User: The target is a sulfurtransferase, with this sequence: MSLIVEGREIALDKDGFLVDLSDWNEAVAEALARREELELEDEHREVLRLLREFYAEFQLSPATRPLIKYTALKLGPEKGNSMHLNRLFKGTPAKLAAKLAGLPKPSNCL

The starting nanobody, numbered sequentially along its chain, is: QVQLVESGGGLVQPGGSLRLSCAASGFNIRRYILTWVRQAPGKGPEWIADIIGGLSSIRDDSTKGRFTISRDNAKNTLYLQMTSLKPEDTALYYCTADDISDNGDSGDFDYRGPGTQVTVSS

Modelled complex:
Amino acid sequence: MSLIVEGREIALDKDGFLVDLSDWNEAVAEALARREELELEDEHREVLRLLREFYAEFQLSPATRPLIKYTALKLGPEKGNSMHLNRLFKGTPAKLAAKLAGLPKPSNCL
Amino acid sequence: QVQLVESGGGLVQPGGSLRLSCAASGFNIRRYILTWVRQAPGKGPEWIADIIGGLSSIRDDSTKGRFTISRDNAKNTLYLQMTSLKPEDTALYYCTADDISDNGDSGDFDYRGPGTQVTVSS
């Protein structure tokens, strides 16, 4: 399937993840979020930025528990907890945040 | 067998410096979230610093200008460089490791060392 962003056709896989990770930019992130019926706000963007930093270092997307811990360590416990991240990412923070950040689907994760 | 072993603690005068080490065996620290935590008598654990790959942070503003976290992947060792030490830095310091890819249900962390005592006193 595909996504049209600023006149560009962006390929998505069956689960709605980017096929080519280099296609990602802020406009693509906003379009991906709209597909999920989510308006991308600053609280989402700071988490997406953390995930992209994580991926640049480890070449993988974090599972839910490591994501929560990583967020708590970088942004504080008031943001790095399951209640906050579930609220932002509709109850599937590892999967949805990776999708919106243009990263691969997390391994061993729901 | 998996282990974390801290060293480098001891008695030091106010204003002094210490370098703590956390040596890991049985796993590669590169694929873990590594953290320094301290616990003073009668208090709960206090997070000090973390490192994930080349990214690091110092969480407590009172230590941010005085403490530095680092690691040496070749030696499989995590470090905490402490300077300008104060009596309130007196605590048991320990490291923790948590796998970045495992959604295991420990609730806290995968591994913890026994800790090394730091005592800042004249």

Reply: All structures and binding effects discussed here are predictions, not measurements.

User: Relative to the starting nanobody, would I52L be expected to raise or lower binding to the target?

Reply: Raise it, most likely. The starting design has no reliable pose, whereas the mutant settles with L52, in CDR2, against the target's F58 and Y70. Leucine branches farther from the backbone than isoleucine, which may help it fit these rings. I52L becomes the running best.

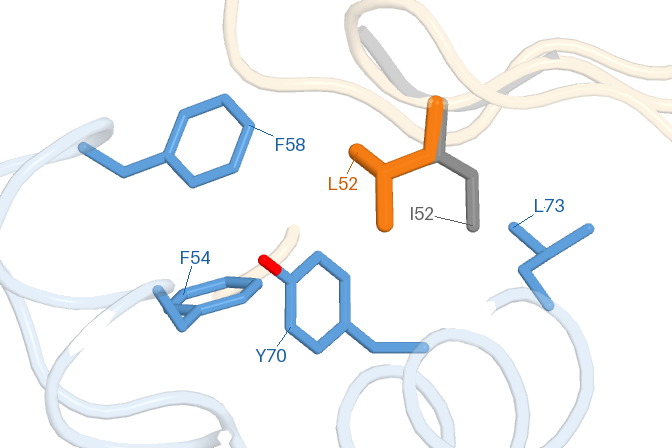
I52L, with the old binder laid onto the new pose, shows the old side chain in gray, the new one in orange, and target residues F54, F58, Y70 and L73 in blue. Only one of the repeated predictions is pictured each time, with dashes for its possible hydrogen bonds; the text goes by what most predictions agree on, which may be fewer bonds.

User: Does the D108G mutant lose or gain affinity relative to the running best?

Reply: Neither gain nor loss is predicted. In CDR3, D108 only grazes the target's R65, while glycine hydrogen-bonds to it through the backbone. The acidic side chain seems to contribute little, or the new bond offsets its loss. The mutation is not kept.

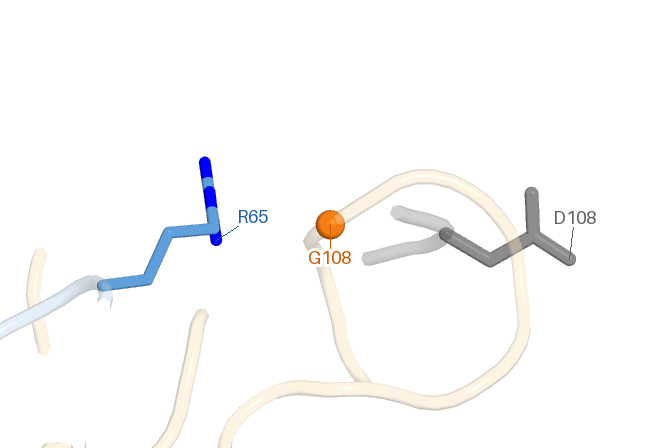
D108G is shown beside the target's R65.

User: Is G53L harmful or helpful to the complex?

Reply: Very harmful, according to the prediction. G53 in CDR2 lightly touches the target's E57 and F58, and with leucine the binder can no longer be placed reliably. The loop may need glycine's small size or backbone freedom, so G53 stays.

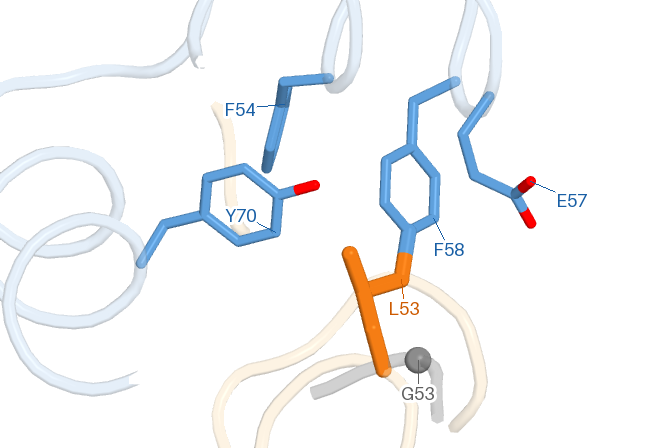
G53L is shown with target residues F54, E57, F58 and Y70.

User: Is it true that D98E would impair recognition of the target?

Reply: Not true; recognition is predicted to improve. D98 in CDR3 has no consistent target contact, but glutamate lies against the target's R65 and forms a salt bridge with it. The charge is unchanged, so the extra methylene probably supplies the necessary reach. The running best is now I52L+D98E.

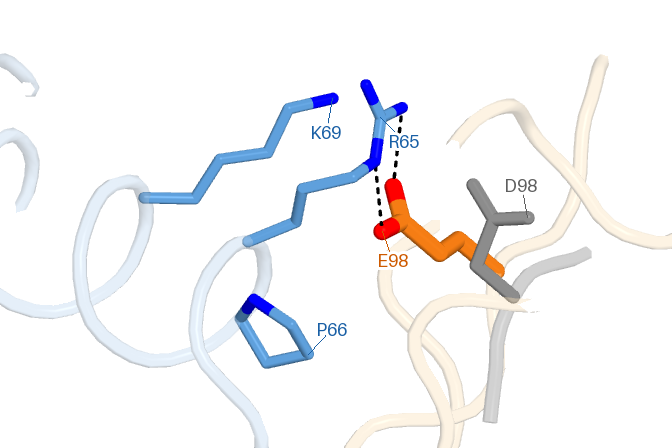
D98E appears with the target's R65, P66 and K69.

User: Does G53N reduce the binder's affinity for the target?

Reply: Yes, predicted affinity decreases. Where glycine only brushes the target's E57 and F58, asparagine rests against both and hydrogen-bonds to E57. These added contacts don't explain the loss. As with leucine, a side chain here may strain the loop, and glycine remains.

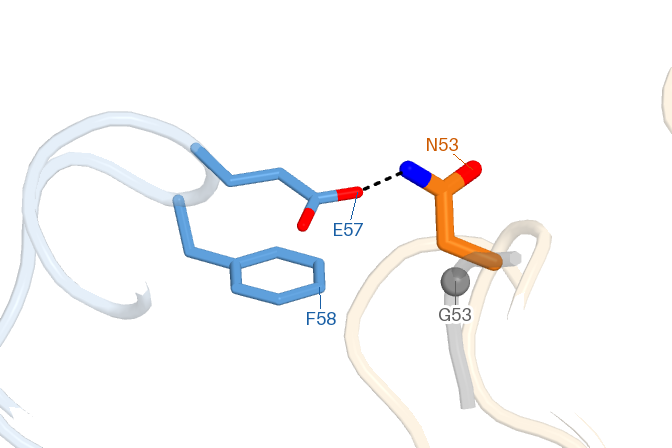
G53N is drawn alongside target residues E57 and F58.

User: Would the L55W mutant bind the target less well than the running best?

Reply: Yes, far less well, as modelled. L55 in CDR2 nestles against Y70, L73 and K74 on a target helix. Tryptophan keeps Y70 and K74 but loses L73, suggesting that its broad, rigid ring follows this surface poorly. The binder keeps L55.

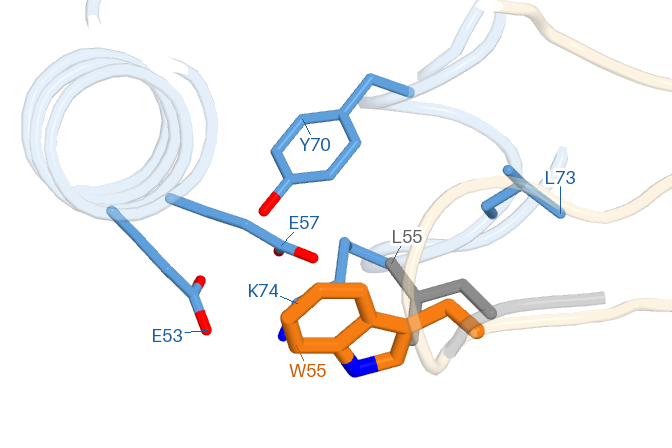
L55W is shown with target residues including Y70, L73 and K74.

User: Relative to the running best, would L52F be expected to raise or lower binding?

Reply: Lower it, the prediction says. Leucine contacts the target's F58 and Y70, and phenylalanine adds F54, P66 and L73. Touching more residues need not mean fitting better, and the larger ring may crowd this hydrophobic patch. L52 stays.

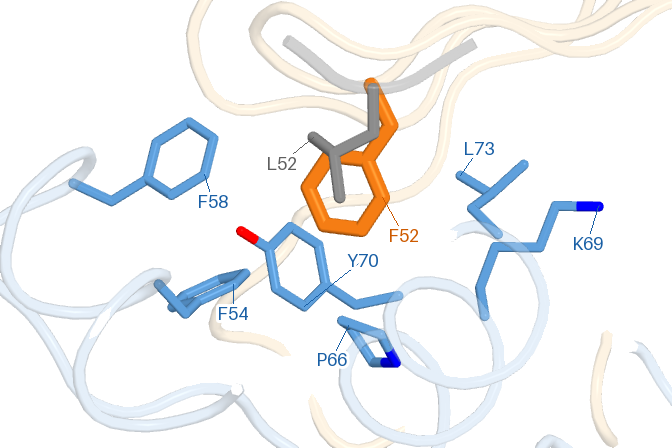
L52F appears among the target's F54, F58, P66, K69, Y70 and L73.

User: Does the I100L mutant lose or gain affinity against the running best?

Reply: It gains predicted affinity. At this CDR3 position, both residues sit against the target's F54, F58 and P66 and share a backbone-to-backbone hydrogen bond with A63. Leucine gives up the target's L60, but elsewhere the target's K69 gains packing from the binder's L52 and a hydrogen bond from its S57. The altered branching may let the whole interface seat better. The running best becomes I52L+D98E+I100L.

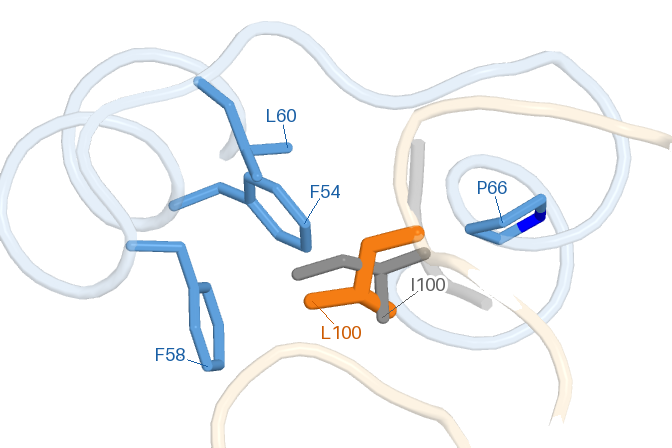
I100L is shown with target residues F54, F58, L60 and P66.

User: Is R31Y harmful or helpful to the complex?

Reply: Helpful, by the prediction. R31 in CDR1 hydrogen-bonds to the backbone of the target's F58, while tyrosine merely skims F58 and L60. That exchange doesn't explain the gain. The benefit may be indirect, since the binder's N103 now meets the target's N108. R31Y+I52L+D98E+I100L is the new running best.

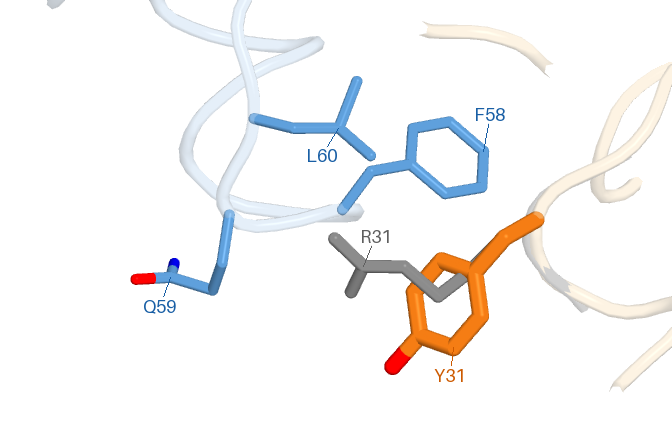
R31Y is drawn beside the target's F58, Q59 and L60.

User: N103P would impair recognition of the target. True?

Reply: Not true; computed recognition stays about level. N103 in CDR3 leans on the target's N108. Proline instead rests on the target's A63 and makes a backbone hydrogen bond to N108, which also gains a hydrogen bond from the binder's D102. The rearrangement looks like an even trade and is not carried forward.

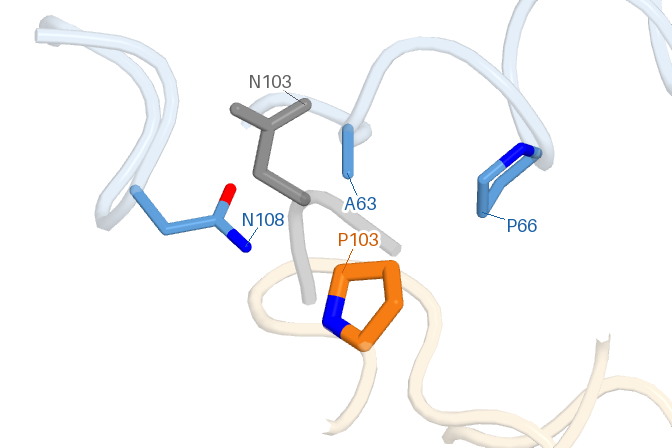
N103P is shown with target residues A63, P66 and N108, with the old binder laid onto the new pose.

User: Does G54H reduce the binder's affinity?

Reply: No, modelled affinity seems steady. Glycine and histidine alike make only glancing contact with the target's E57, so this CDR2 position seems more tolerant than the neighbouring G53. Elsewhere, the target's N108 trades packing with the binder's N103 for a hydrogen bond with D102. The running best is unchanged.

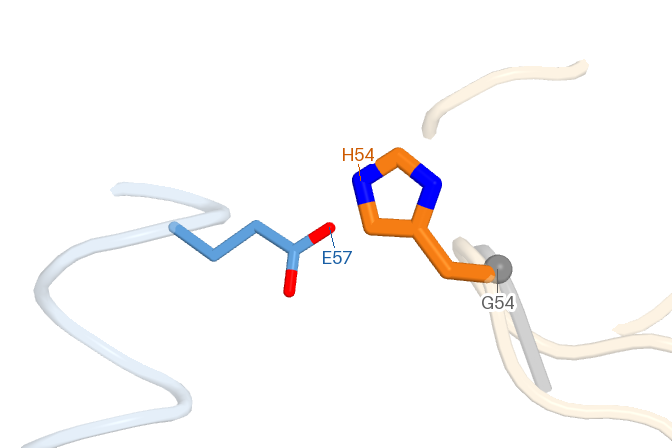
G54H appears next to the target's E57.

User: Would the L52Q mutant bind less well than the running best?

Reply: Yes, it is predicted to bind far less well. L52 by now contacts the target's F58, K69, Y70 and L73, and glutamine leaves the binder without a dependable pose. A polar amide is probably costly to bury against this largely nonpolar surface. Leucine is retained.

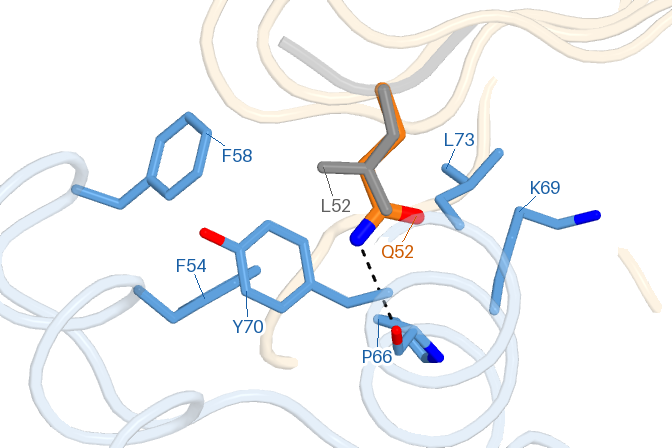
L52Q is drawn with target residues F54, F58, P66, K69, Y70 and L73.

User: Would L52Y be expected to raise or lower binding relative to the running best?

Reply: It is expected to lower it sharply. Leucine's fit against the target's F58, K69, Y70 and L73 again gives way to an uncertain pose. Tyrosine combines a ring like phenylalanine's with a polar group, so both bulk and polarity may count against it. L52 stays.

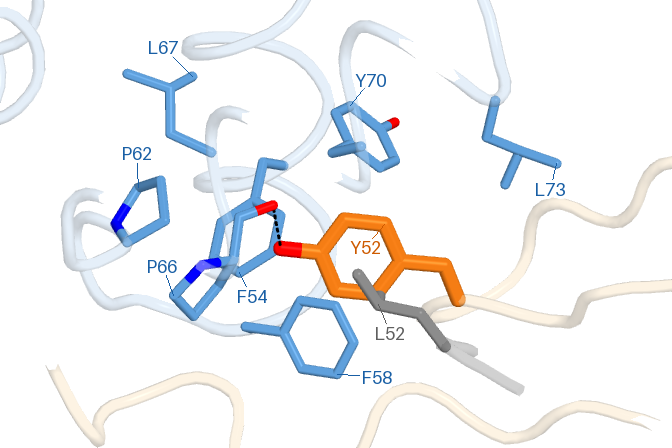
L52Y is shown with target residues including F54, F58, P66, Y70 and L73.

User: Does the D50W mutant lose or gain affinity?

Reply: It loses a great deal of predicted affinity. D50 in CDR2 forms a salt bridge with the target's K69, which tryptophan replaces with packing against K69 and L73. The binder's E98 picks up a salt bridge to K69, but its L52 and S57 lose their contacts with that lysine, and its N103 leaves the target's N108. Replacing a small acid with a bulky ring appears to upset the arrangement around K69, and D50 is kept.

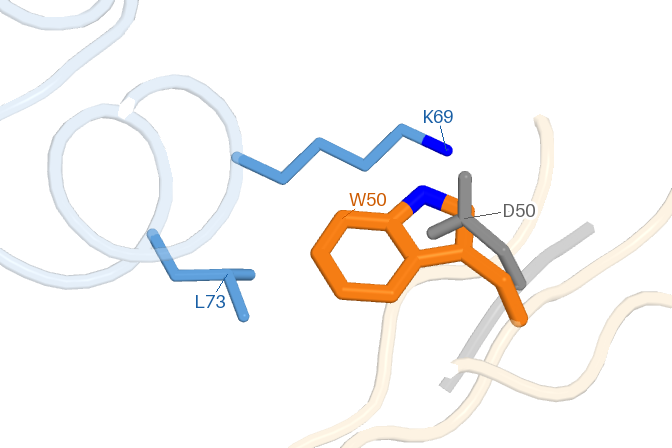
D50W appears beside the target's K69 and L73.

User: Is Y31D harmful or helpful to the complex?

Reply: Markedly harmful, as computed. Tyrosine grazes the target's F58 and L60, and aspartate grazes only F58. The binder's L52, S101 and N103 also lose their packing against the target's K69, L60 and N108, respectively. Since tyrosine also outperforms arginine, a large uncharged residue may help position the binder despite little direct contact. Y31 remains.

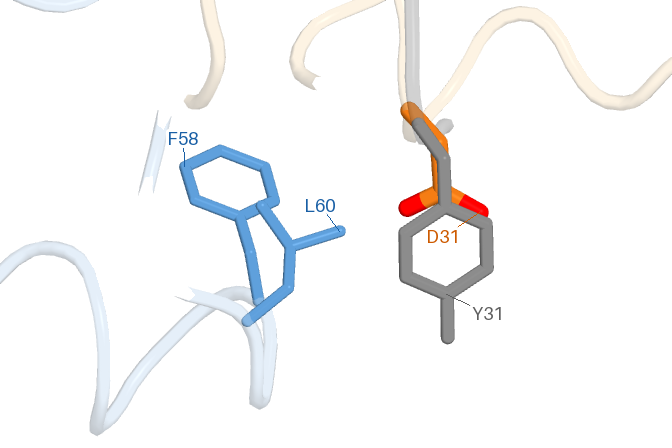
Y31D is drawn with target residues F58 and L60.

User: Would the L55Y mutant bind less well than the running best?

Reply: Yes, less well in the prediction. Tyrosine keeps leucine's contacts with the target's Y70, L73 and K74 and adds a hydrogen bond to K74, so the contacts don't account for the drop. Taken with tryptophan, it suggests that a compact aliphatic side chain suits this spot better than a ring. The binder keeps L55.

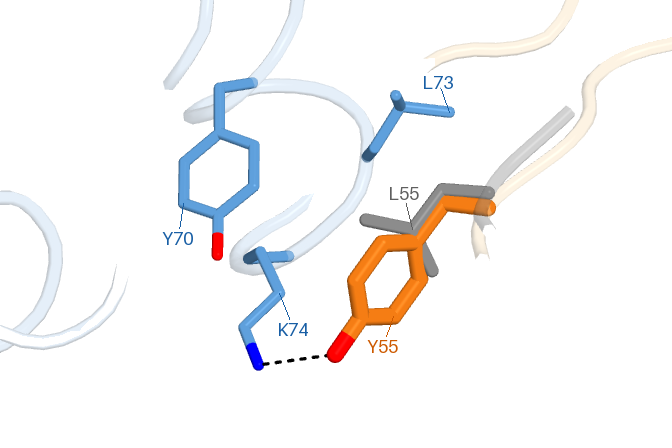
L55Y is shown with the target's Y70, L73 and K74.

User: Which design is best overall?

Reply: R31Y+I52L+D98E+I100L, which has a confidently modelled interface and is predicted to bind far better than the start. Its sequence is: QVQLVESGGGLVQPGGSLRLSCAASGFNIRYYILTWVRQAPGKGPEWIADILGGLSSIRDDSTKGRFTISRDNAKNTLYLQMTSLKPEDTALYYCTAEDLSDNGDSGDFDYRGPGTQVTVSS

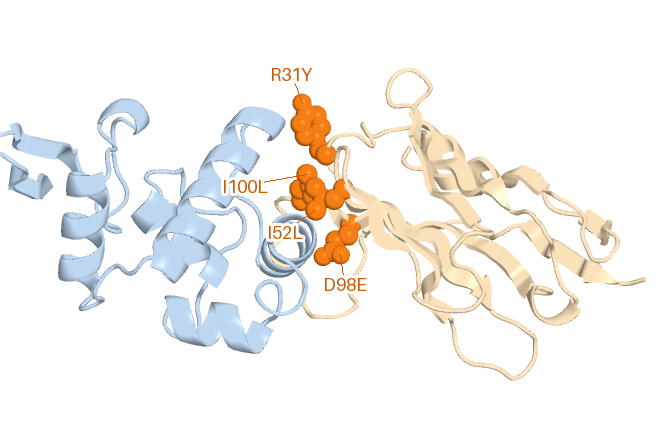
The whole final complex shows the target in pale blue and the binder in pale orange, with side chains that differ from the start as orange spheres.

User: What does this target want from a binder?

Reply: The predictions favor a hydrophobic core of leucines at binder positions 52, 55 and 100, covering the target's helical surface around F54, F58, P66, Y70 and L73. Shape matters, as leucine beats isoleucine at both 52 and 100. Beside this core, they favor acids that reach the target's positive charges, with the binder's D50 paired to K69 and its E98 to R65.

Supporting contacts run from the binder's I33 to the target's P66 and K69, from its S101 to L60, and from its N103 to N108. Hydrogen bonds join the binder's R30 to the target's E57 backbone, its S57 to K69, and its L100 backbone to A63. Binder positions 31 and 53 hardly touch the target, yet do best with tyrosine and glycine among the residues tried.

On the binder, the predictions argue against aromatic rings at 52 and 55, glutamine at 52, tryptophan at 50, aspartate at 31, and leucine or asparagine at 53. They favor side chains of fitting size, shape and charge over those that simply add contacts.